# Mutating an antibody Fv against a Nocardia SCP2 protein

The target is an SCP2 sterol-binding domain-containing protein from Nocardia.

Target sequence: MTRTLVLHAIFAEMPLRLLGDRVSGVESVVCWRIGQPQQVWTVTVAGAACTVHEGNSTVRPTVTLELETVPFLRMIAGQVGGMALMTTGRLRIKGSLTAARKIEDWFARD

Starting Fv, numbered sequentially along each chain: VH: EVQLLESGGDLIQPGGSLRLSCAASGVTLSKHAMSWVRQAPGKGLEWVSIILVKGITYYADSVKGRFTISRDNSKNTLYLQMHSLRAEDTAVYYCARNTEDNYIDVWGKGTTVTVSS VL: DIVMTQSPSFLSASVGDRVTITCRASQGIKSKLAWYQQKPGKAPKLLIQAASKLQSGVPSRFSGSGSGTEFTLTISSLQPEDFATYYCQQYDNILWTFGQGTKVEIK

Computed backbone of the complex, before any changes:
Amino acid sequence: MTRTLVLHAIFAEMPLRLLGDRVSGVESVVCWRIGQPQQVWTVTVAGAACTVHEGNSTVRPTVTLELETVPFLRMIAGQVGGMALMTTGRLRIKGSLTAARKIEDWFARD
Amino acid sequence: EVQLLESGGDLIQPGGSLRLSCAASGVTLSKHAMSWVRQAPGKGLEWVSIILVKGITYYADSVKGRFTISRDNSKNTLYLQMHSLRAEDTAVYYCARNTEDNYIDVWGKGTTVTVSS
Amino acid sequence: DIVMTQSPSFLSASVGDRVTITCRASQGIKSKLAWYQQKPGKAPKLLIQAASKLQSGVPSRFSGSGSGTEFTLTISSLQPEDFATYYCQQYDNILWTFGQGTKVEIK
């Protein structure tokens, strides 16, 4: 499976992942910029709804997360934390650090 | 073996300025987040500042606007520039290396700053 | 800021005693908690990372447990070299914070 197909699969599944846990009170627009060349994904969480689309946000995102594909996959798999990626320079965060910290909970498993 | 050695601590009057240095050996400083942590006499540990691998900096509210963390990669040295010093800045200042998971695994020996009239 | 509160602040114990120190976080920090030991006039030394993972070279009588907001450091049989001050520290938030310390003295 190519990196492009893997990213599409992950982001297509993301609305289901967020519905399986608490999302009340979370309102954010999260822009992901992954890999070289960059693939751009926008995740919008409002109320109990989560929507995902490929491409830039039409509004100013709450936070933009920029990282290479392998670090992203390791983070999704729970092998490395987002804060550790940021402090080591493998993840660039623009915008709300508070929102960024909450995103780690998106990938937690039971 | 990783070693961190602080210097530049001194006795200084309130309102003064001082620059602390931390020379590193056995590690390339630019590959790690690096912190300053201080300890007032008879008191506990207080985190002061961090510089991240990509150069982004954060400060405790108590020092924000007065202290600047920086590093010189060619000298493998971390700095803390302190301005507008106050009596409550009196402490031993430790240079510290943050691991990739962000806990501190290496501490320097400390350098003492005394702010007194 | 995440406030870290240690209990007790001061503890008097005898060699051979089991010692337990607690650390409470004002909000959840998962297991991102470290314990440090500091002897008078010395820099702190890392004992435990990730709440329960012993650092290499640290005696097995030291152990840590907990997650979320409640954490403990246990010394199963206190030795003379263990009389020191112990600090917890959270590293879940970039604005790192320490507990106020627990001084362990000989009875």

All structures and outcomes here are computed predictions, not measurements.

## 1. VH V53L

Q: Is VH V53L an upgrade?

A: No, it is a predicted downgrade. Leucine lengthens this greasy CDR-H2 side chain by one carbon. Neither version has a reliable pose on the target, so contacts cannot explain the loss. The starting design remains the incumbent.

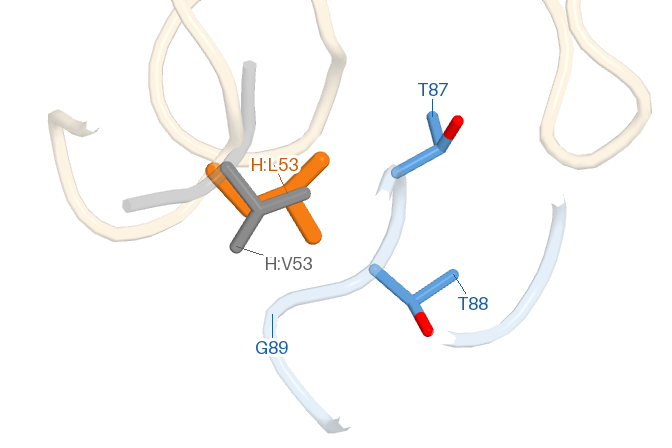
VH V53L near target Thr87, Thr88 and Gly89, with the old side chain gray, the new one orange and target residues blue. Only one of the repeated predictions is pictured each time, with dashes for its possible hydrogen bonds; the text follows the consensus of the predictions, so the two can differ.

## 2. VH A33Y and N102Q

Q: Which way does affinity move with VH A33Y and N102Q?

A: Downward, in the prediction. CDR-H1 gains a large aromatic ring and a CDR-H3 amide reaches farther out. Docking stays uncertain, neither mutation can be singled out, and both are dropped.

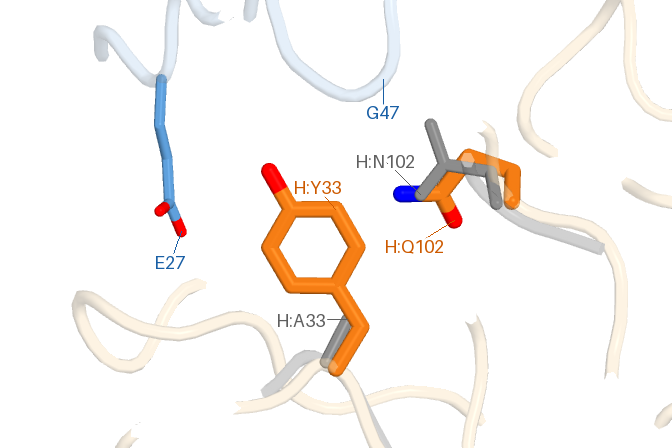
VH A33Y and N102Q by target Glu27 and Gly47, with the old binder overlaid on the new pose.

## 3. VH Y58S and E100D

Q: Before I order VH Y58S with E100D, do they hurt binding?

A: Yes, predicted binding suffers. CDR-H2 trades a ring for a small hydroxyl side chain, while CDR-H3 keeps its negative charge on a shorter stalk. No dependable interface appears, and the incumbent stays.

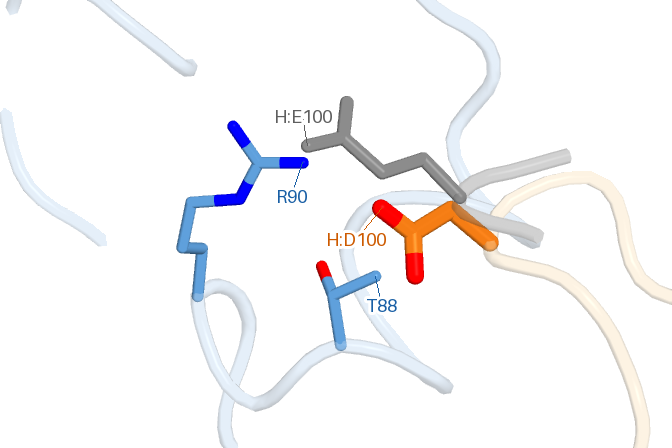
VH E100D with target Thr88 and Arg90.

## 4. VH V53E and N102Y

Q: Do VH V53E and N102Y hurt the Fv's binding?

A: Yes, they are expected to. An acid replaces a hydrophobic residue in CDR-H2, and an aromatic replaces a small amide in CDR-H3. With the placement still unresolved, the cause is unclear. Neither is kept.

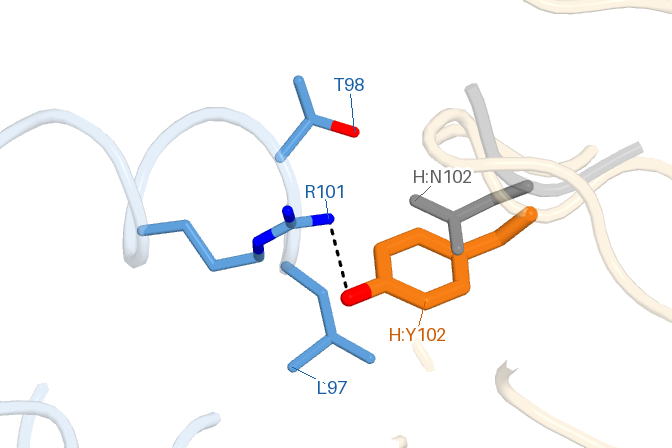
VH N102Y near target Leu97, Thr98 and Arg101, with the old binder overlaid on the new pose.

## 5. VL N93Q and I94F

Q: How do VL N93Q and I94F alter the interaction?

A: The modelled interaction is diminished. Both neighbors in CDR-L3 grow, one remaining polar and the other hydrophobic. The added bulk yields no trustworthy pose, and the pair is discarded.

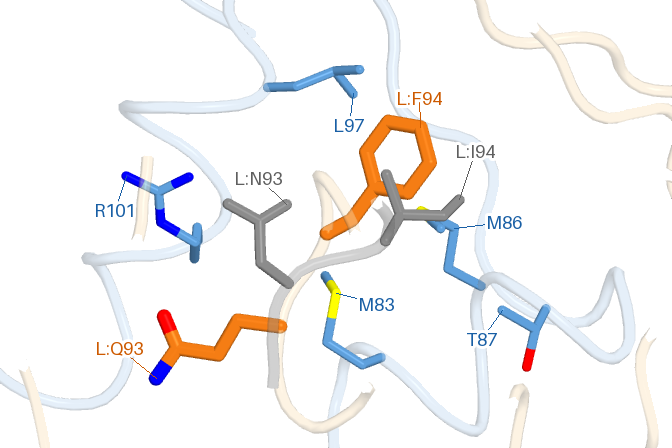
VL N93Q and I94F with target Met83, Met86, Thr87, Leu97 and Arg101.

## 6. VH L52F

Q: Is VH L52F an upgrade?

A: No, it computes as a downgrade. Phenylalanine keeps this CDR-H2 position hydrophobic but makes it wider and flatter. There are no firm contacts to compare, and Leu52 stays.

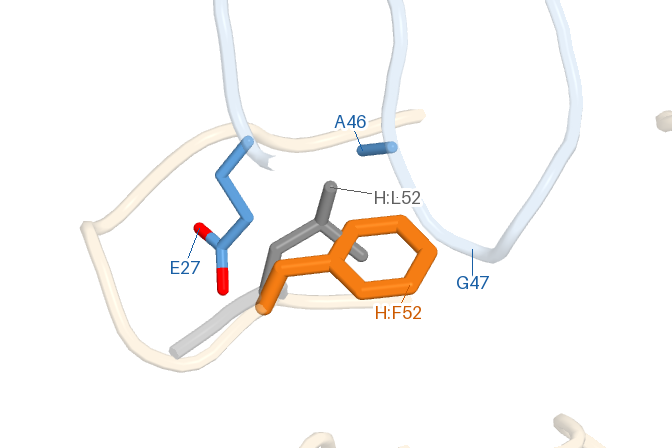
VH L52F by target Glu27, Ala46 and Gly47, with the old binder overlaid on the new pose.

## 7. VH Y58F and VL D92F

Q: Where does affinity go with VH Y58F and VL D92F?

A: Predicted affinity goes down. CDR-H2 loses a hydroxyl, and CDR-L3 exchanges a negative charge for a ring. This greasier surface still finds no clear site on the target, so the incumbent holds.

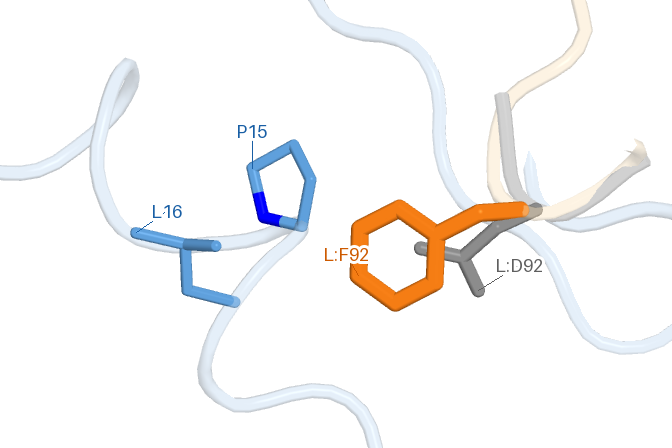
VL D92F near target Pro15 and Leu16, with the old binder overlaid on the new pose.

## 8. VH L52K and V53K

Q: Before VH L52K and V53K go on the order sheet, do they hurt binding?

A: Yes, modelled binding suffers. Two adjacent hydrophobic residues become lysines, making a run of three with VH Lys54. The pose remains too uncertain to show what those charges face, and both mutations are left behind.

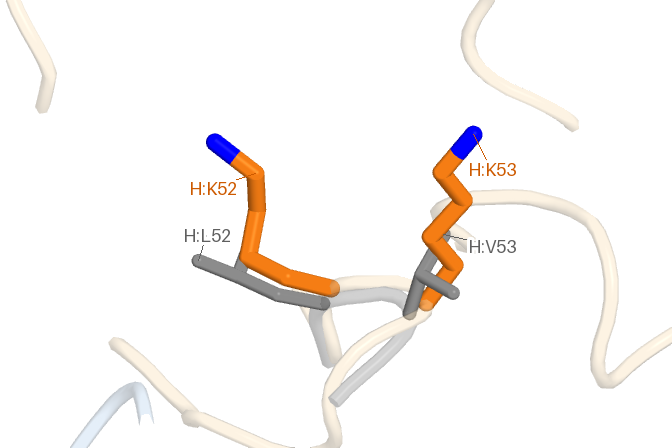
VH L52K and V53K, with the old binder overlaid on the new pose and no target residue close enough to draw.

## 9. VH L52R

Q: Does VH L52R hurt binding?

A: Yes, the prediction says it does. Arginine puts a long, positive side chain in CDR-H2, again without settled docking. Since phenylalanine also loses here, charge need not be the whole explanation. The incumbent is unchanged.

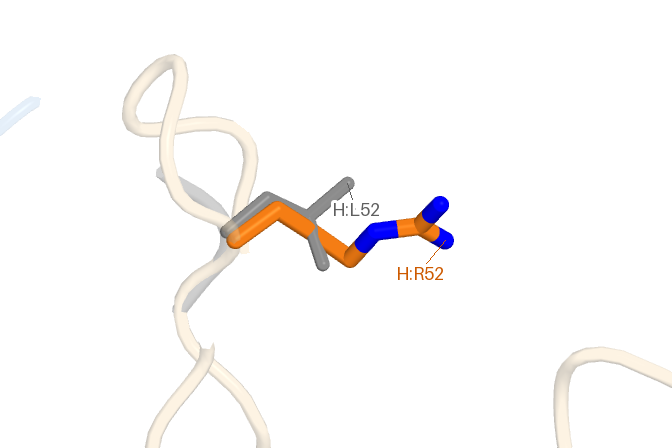
VH L52R, with the old binder overlaid on the new pose and no target residue within drawing range.

## 10. VH L52F and Y58F

Q: What do VH L52F and Y58F do to the interaction?

A: They are predicted to weaken it. L52F already loses alone, and removing the Tyr58 hydroxyl from the same loop does not rescue it. No credible pose emerges, and neither mutation carries forward.

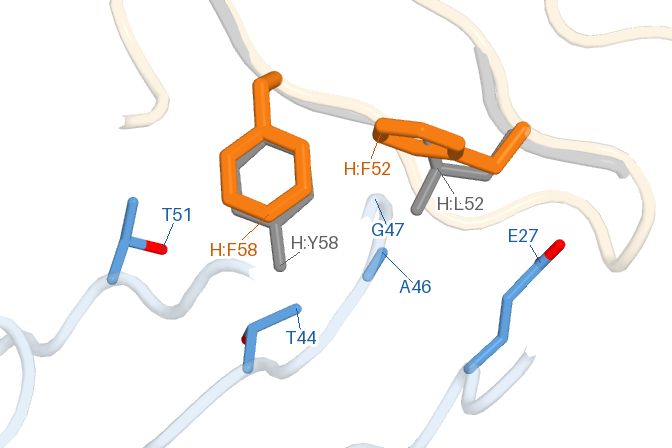
VH L52F and Y58F near target Glu27, Thr44, Ala46, Gly47 and Thr51, with the old binder overlaid on the new pose.

## 11. VH Y58Q

Q: Is VH Y58Q an upgrade?

A: No, an expected downgrade. Glutamine can still hydrogen bond but lacks tyrosine's broad packing face. Without a reliable interface, that is only a possible reason. VH keeps Tyr58.

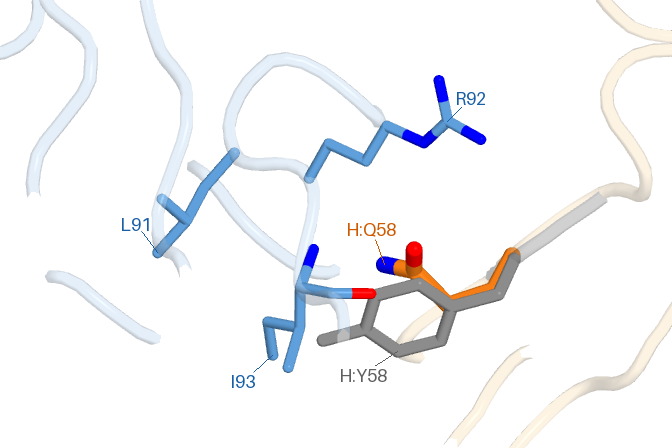
VH Y58Q with target Leu91, Arg92 and Ile93.

## 12. VH N102Y and VL K32R

Q: In which direction do VH N102Y and VL K32R move affinity?

A: Downward, as computed. The CDR-H3 tyrosine returns, now alongside a swap that preserves positive charge in CDR-L1. The Fv's position stays ambiguous, leaving the loss unexplained, and the starting design is still the incumbent.

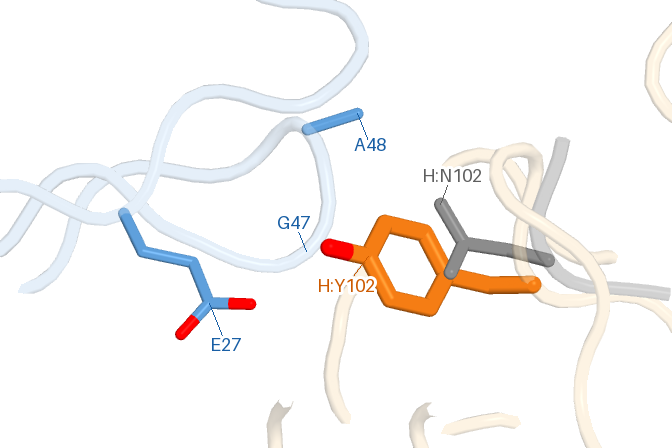
VH N102Y by target Glu27, Gly47 and Ala48, with the old binder overlaid on the new pose.

## 13. VH I56Q

Q: Before I order VH I56Q, does it hurt binding?

A: No, it is predicted to help. With isoleucine at this CDR-H2 position there is no dependable pose. With glutamine there is one, and Gln56 just brushes Arg92 on a target strand.

A flexible amide plausibly suits that polar neighborhood better than a branched hydrocarbon, though so light a contact hardly explains the whole gain. This variant becomes the incumbent.

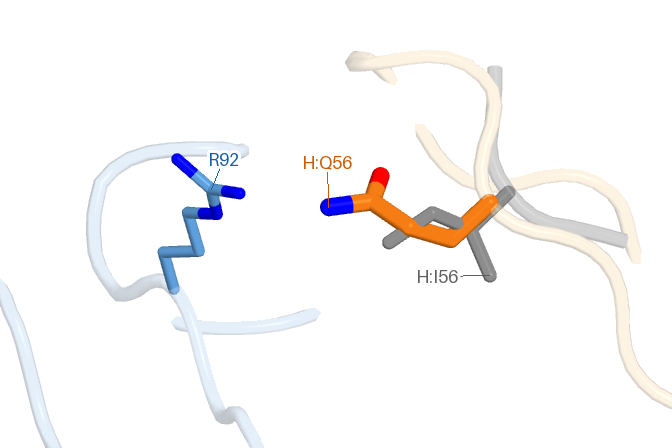
VH I56Q beside target Arg92.

## 14. VH K54Y

Q: Does VH K54Y hurt binding?

A: Yes, predicted binding falls sharply. In the incumbent, Lys54 of CDR-H2 rests against Gly89 in a target loop. With tyrosine, the Fv no longer docks convincingly.

Glycine has no side chain, so the binder is lying against backbone here. A slender, flexible lysine may follow that surface where a rigid ring cannot, although losing the charge could also matter. Lys54 stays.

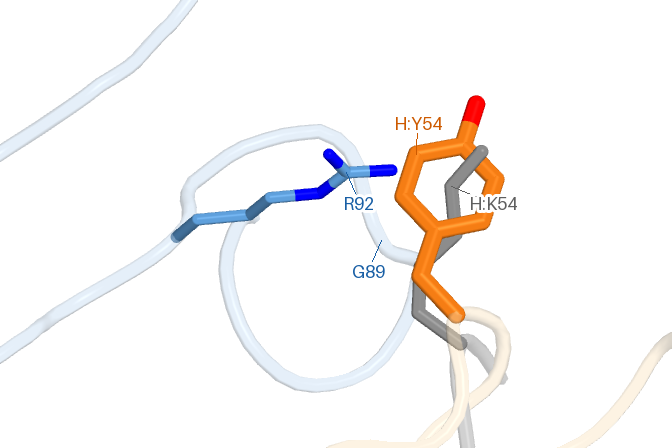
VH K54Y with target Gly89 and Arg92.

## 15. VH I104L and VL N93S

Q: How do VH I104L and VL N93S change the interaction?

A: The predicted interaction is diminished. In the incumbent, VH Ile104 of CDR-H3 makes no consistent target contact, while VL Asn93 of CDR-L3 packs against target Arg101. After the two mutations, the pose becomes unreliable.

Serine offers less surface to the arginine, and leucine's different branching might shift CDR-H3 indirectly. This variant cannot separate those possibilities, and the incumbent is retained.

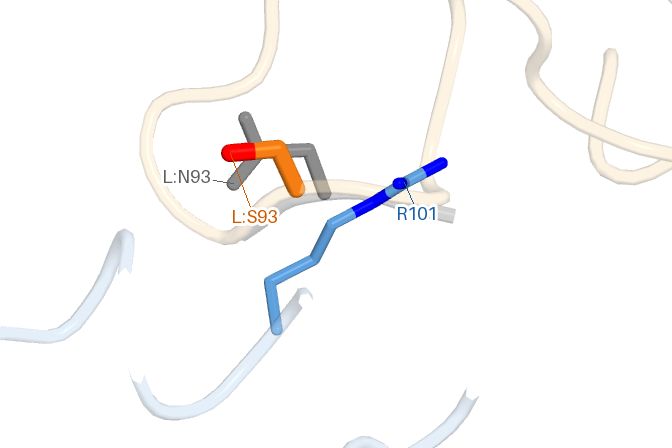
VL N93S beside target Arg101.

## 16. VL N93S and W96I

Q: Is VL N93S with W96I an upgrade?

A: Yes, a large predicted upgrade. The two CDR-L3 positions themselves end up doing little at the interface. Asn93 packs against target Arg101, whereas Ser93 only grazes it and Met83. Trp96 skims target Thr87, and Ile96 has no lasting contact.

The more telling changes are in VH. Tyr58 now packs against target Met86, while Glu100 meets Ala84 and forms a hydrogen bond from its backbone to Thr87. In exchange, VH Asn102 gives up hydrogen bonds to Thr87 and the Met83 backbone.

Shrinking CDR-L3 may let VH settle differently against this helical stretch. N93S also appears in a losing variant, which makes W96I tempting to credit, but neither is tested alone. Both join VH I56Q in the new incumbent.

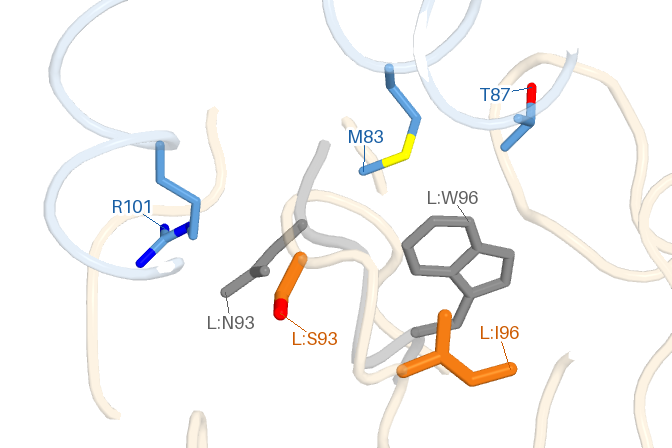
VL N93S and W96I with target Met83, Thr87 and Arg101.

## 17. VH L52F and VL I94T

Q: Which way does affinity move with VH L52F and VL I94T?

A: Down, according to the prediction. VH Phe52 packs against target Met86 and Thr87 just as leucine does, gaining no new partner. In CDR-L3, Ile94 touches target Met83, Met86 and Leu97, but the smaller, polar Thr94 keeps only Met86. VH Tyr58 also loses Met86, and VL Lys30 loses its salt bridge to target Glu104.

Poorer coverage of that hydrophobic patch is a likely cause, though L52F loses alone in the starting design and may share the blame. The incumbent stands.

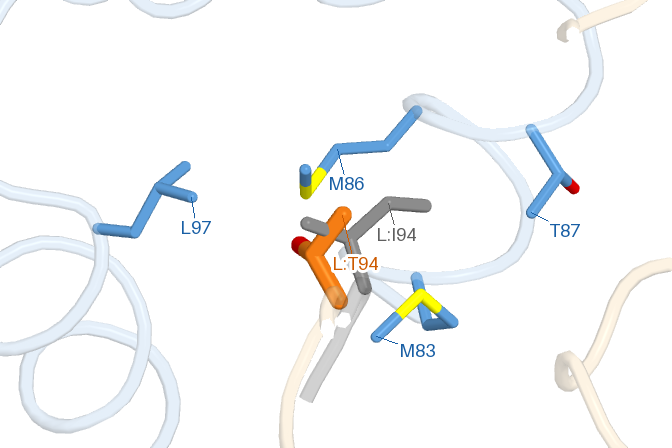
VL I94T with target Met83, Met86, Thr87 and Leu97.

## What this target wants

The best design is variant 16, carrying VH I56Q with VL N93S and W96I. It has a confidently modelled interface and is predicted to bind far better than the start.

Final sequence: VH: EVQLLESGGDLIQPGGSLRLSCAASGVTLSKHAMSWVRQAPGKGLEWVSIILVKGQTYYADSVKGRFTISRDNSKNTLYLQMHSLRAEDTAVYYCARNTEDNYIDVWGKGTTVTVSS VL: DIVMTQSPSFLSASVGDRVTITCRASQGIKSKLAWYQQKPGKAPKLLIQAASKLQSGVPSRFSGSGSGTEFTLTISSLQPEDFATYYCQQYDSILITFGQGTKVEIK

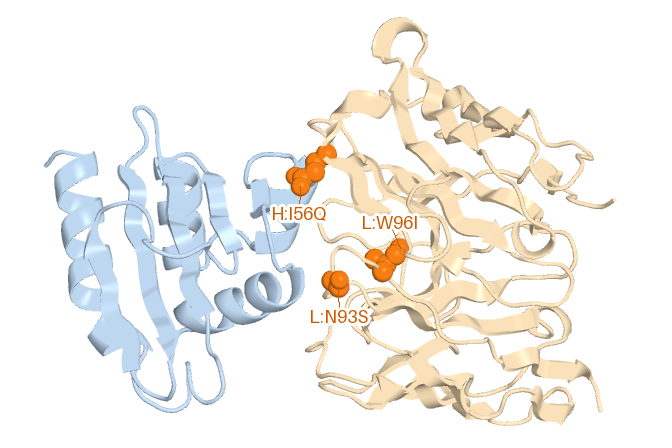
The final complex, with the target pale blue, the binder pale orange and side chains that differ from the start as orange spheres.

The predictions favor hydrophobic cover for the target's helical Met83, Met86 and Leu97. VL Ile94 reaches all three, supported by VL Leu95 on Leu97, VH Leu52 on Met86, and the VH Tyr58 ring on both of those.

Around target Thr87, they favor close packing with backbone hydrogen bonds, supplied by VH Val53 and Glu100, while VH Asn102 packs against Met83 and Thr87. Flexible polar residues suit the neighboring loop and strand: VH Lys54 lies on Gly89, and VH Gln56 hydrogen bonds to the Ile93 backbone.

The charged edge calls for complementary partners. Target Arg101 forms a salt bridge with VL Asp92 and hydrogen bonds with VL Gln27 and the Gly28 backbone, and packs against framework VL Ile2. VL Lys30 pairs with target Glu104 and Asp105, and VL Lys32 with Glu104. One possible strain remains, since VL Asp92 also sits near the like-charged Glu104.

The clearest thing to avoid is tyrosine at VH 54. The predictions also lean against aromatic or positive replacements at VH 52 and, on evidence from paired mutations only, a small polar residue at VL 94. They favor the compact VL Ser93 and Ile96 together over the bulkier original pair.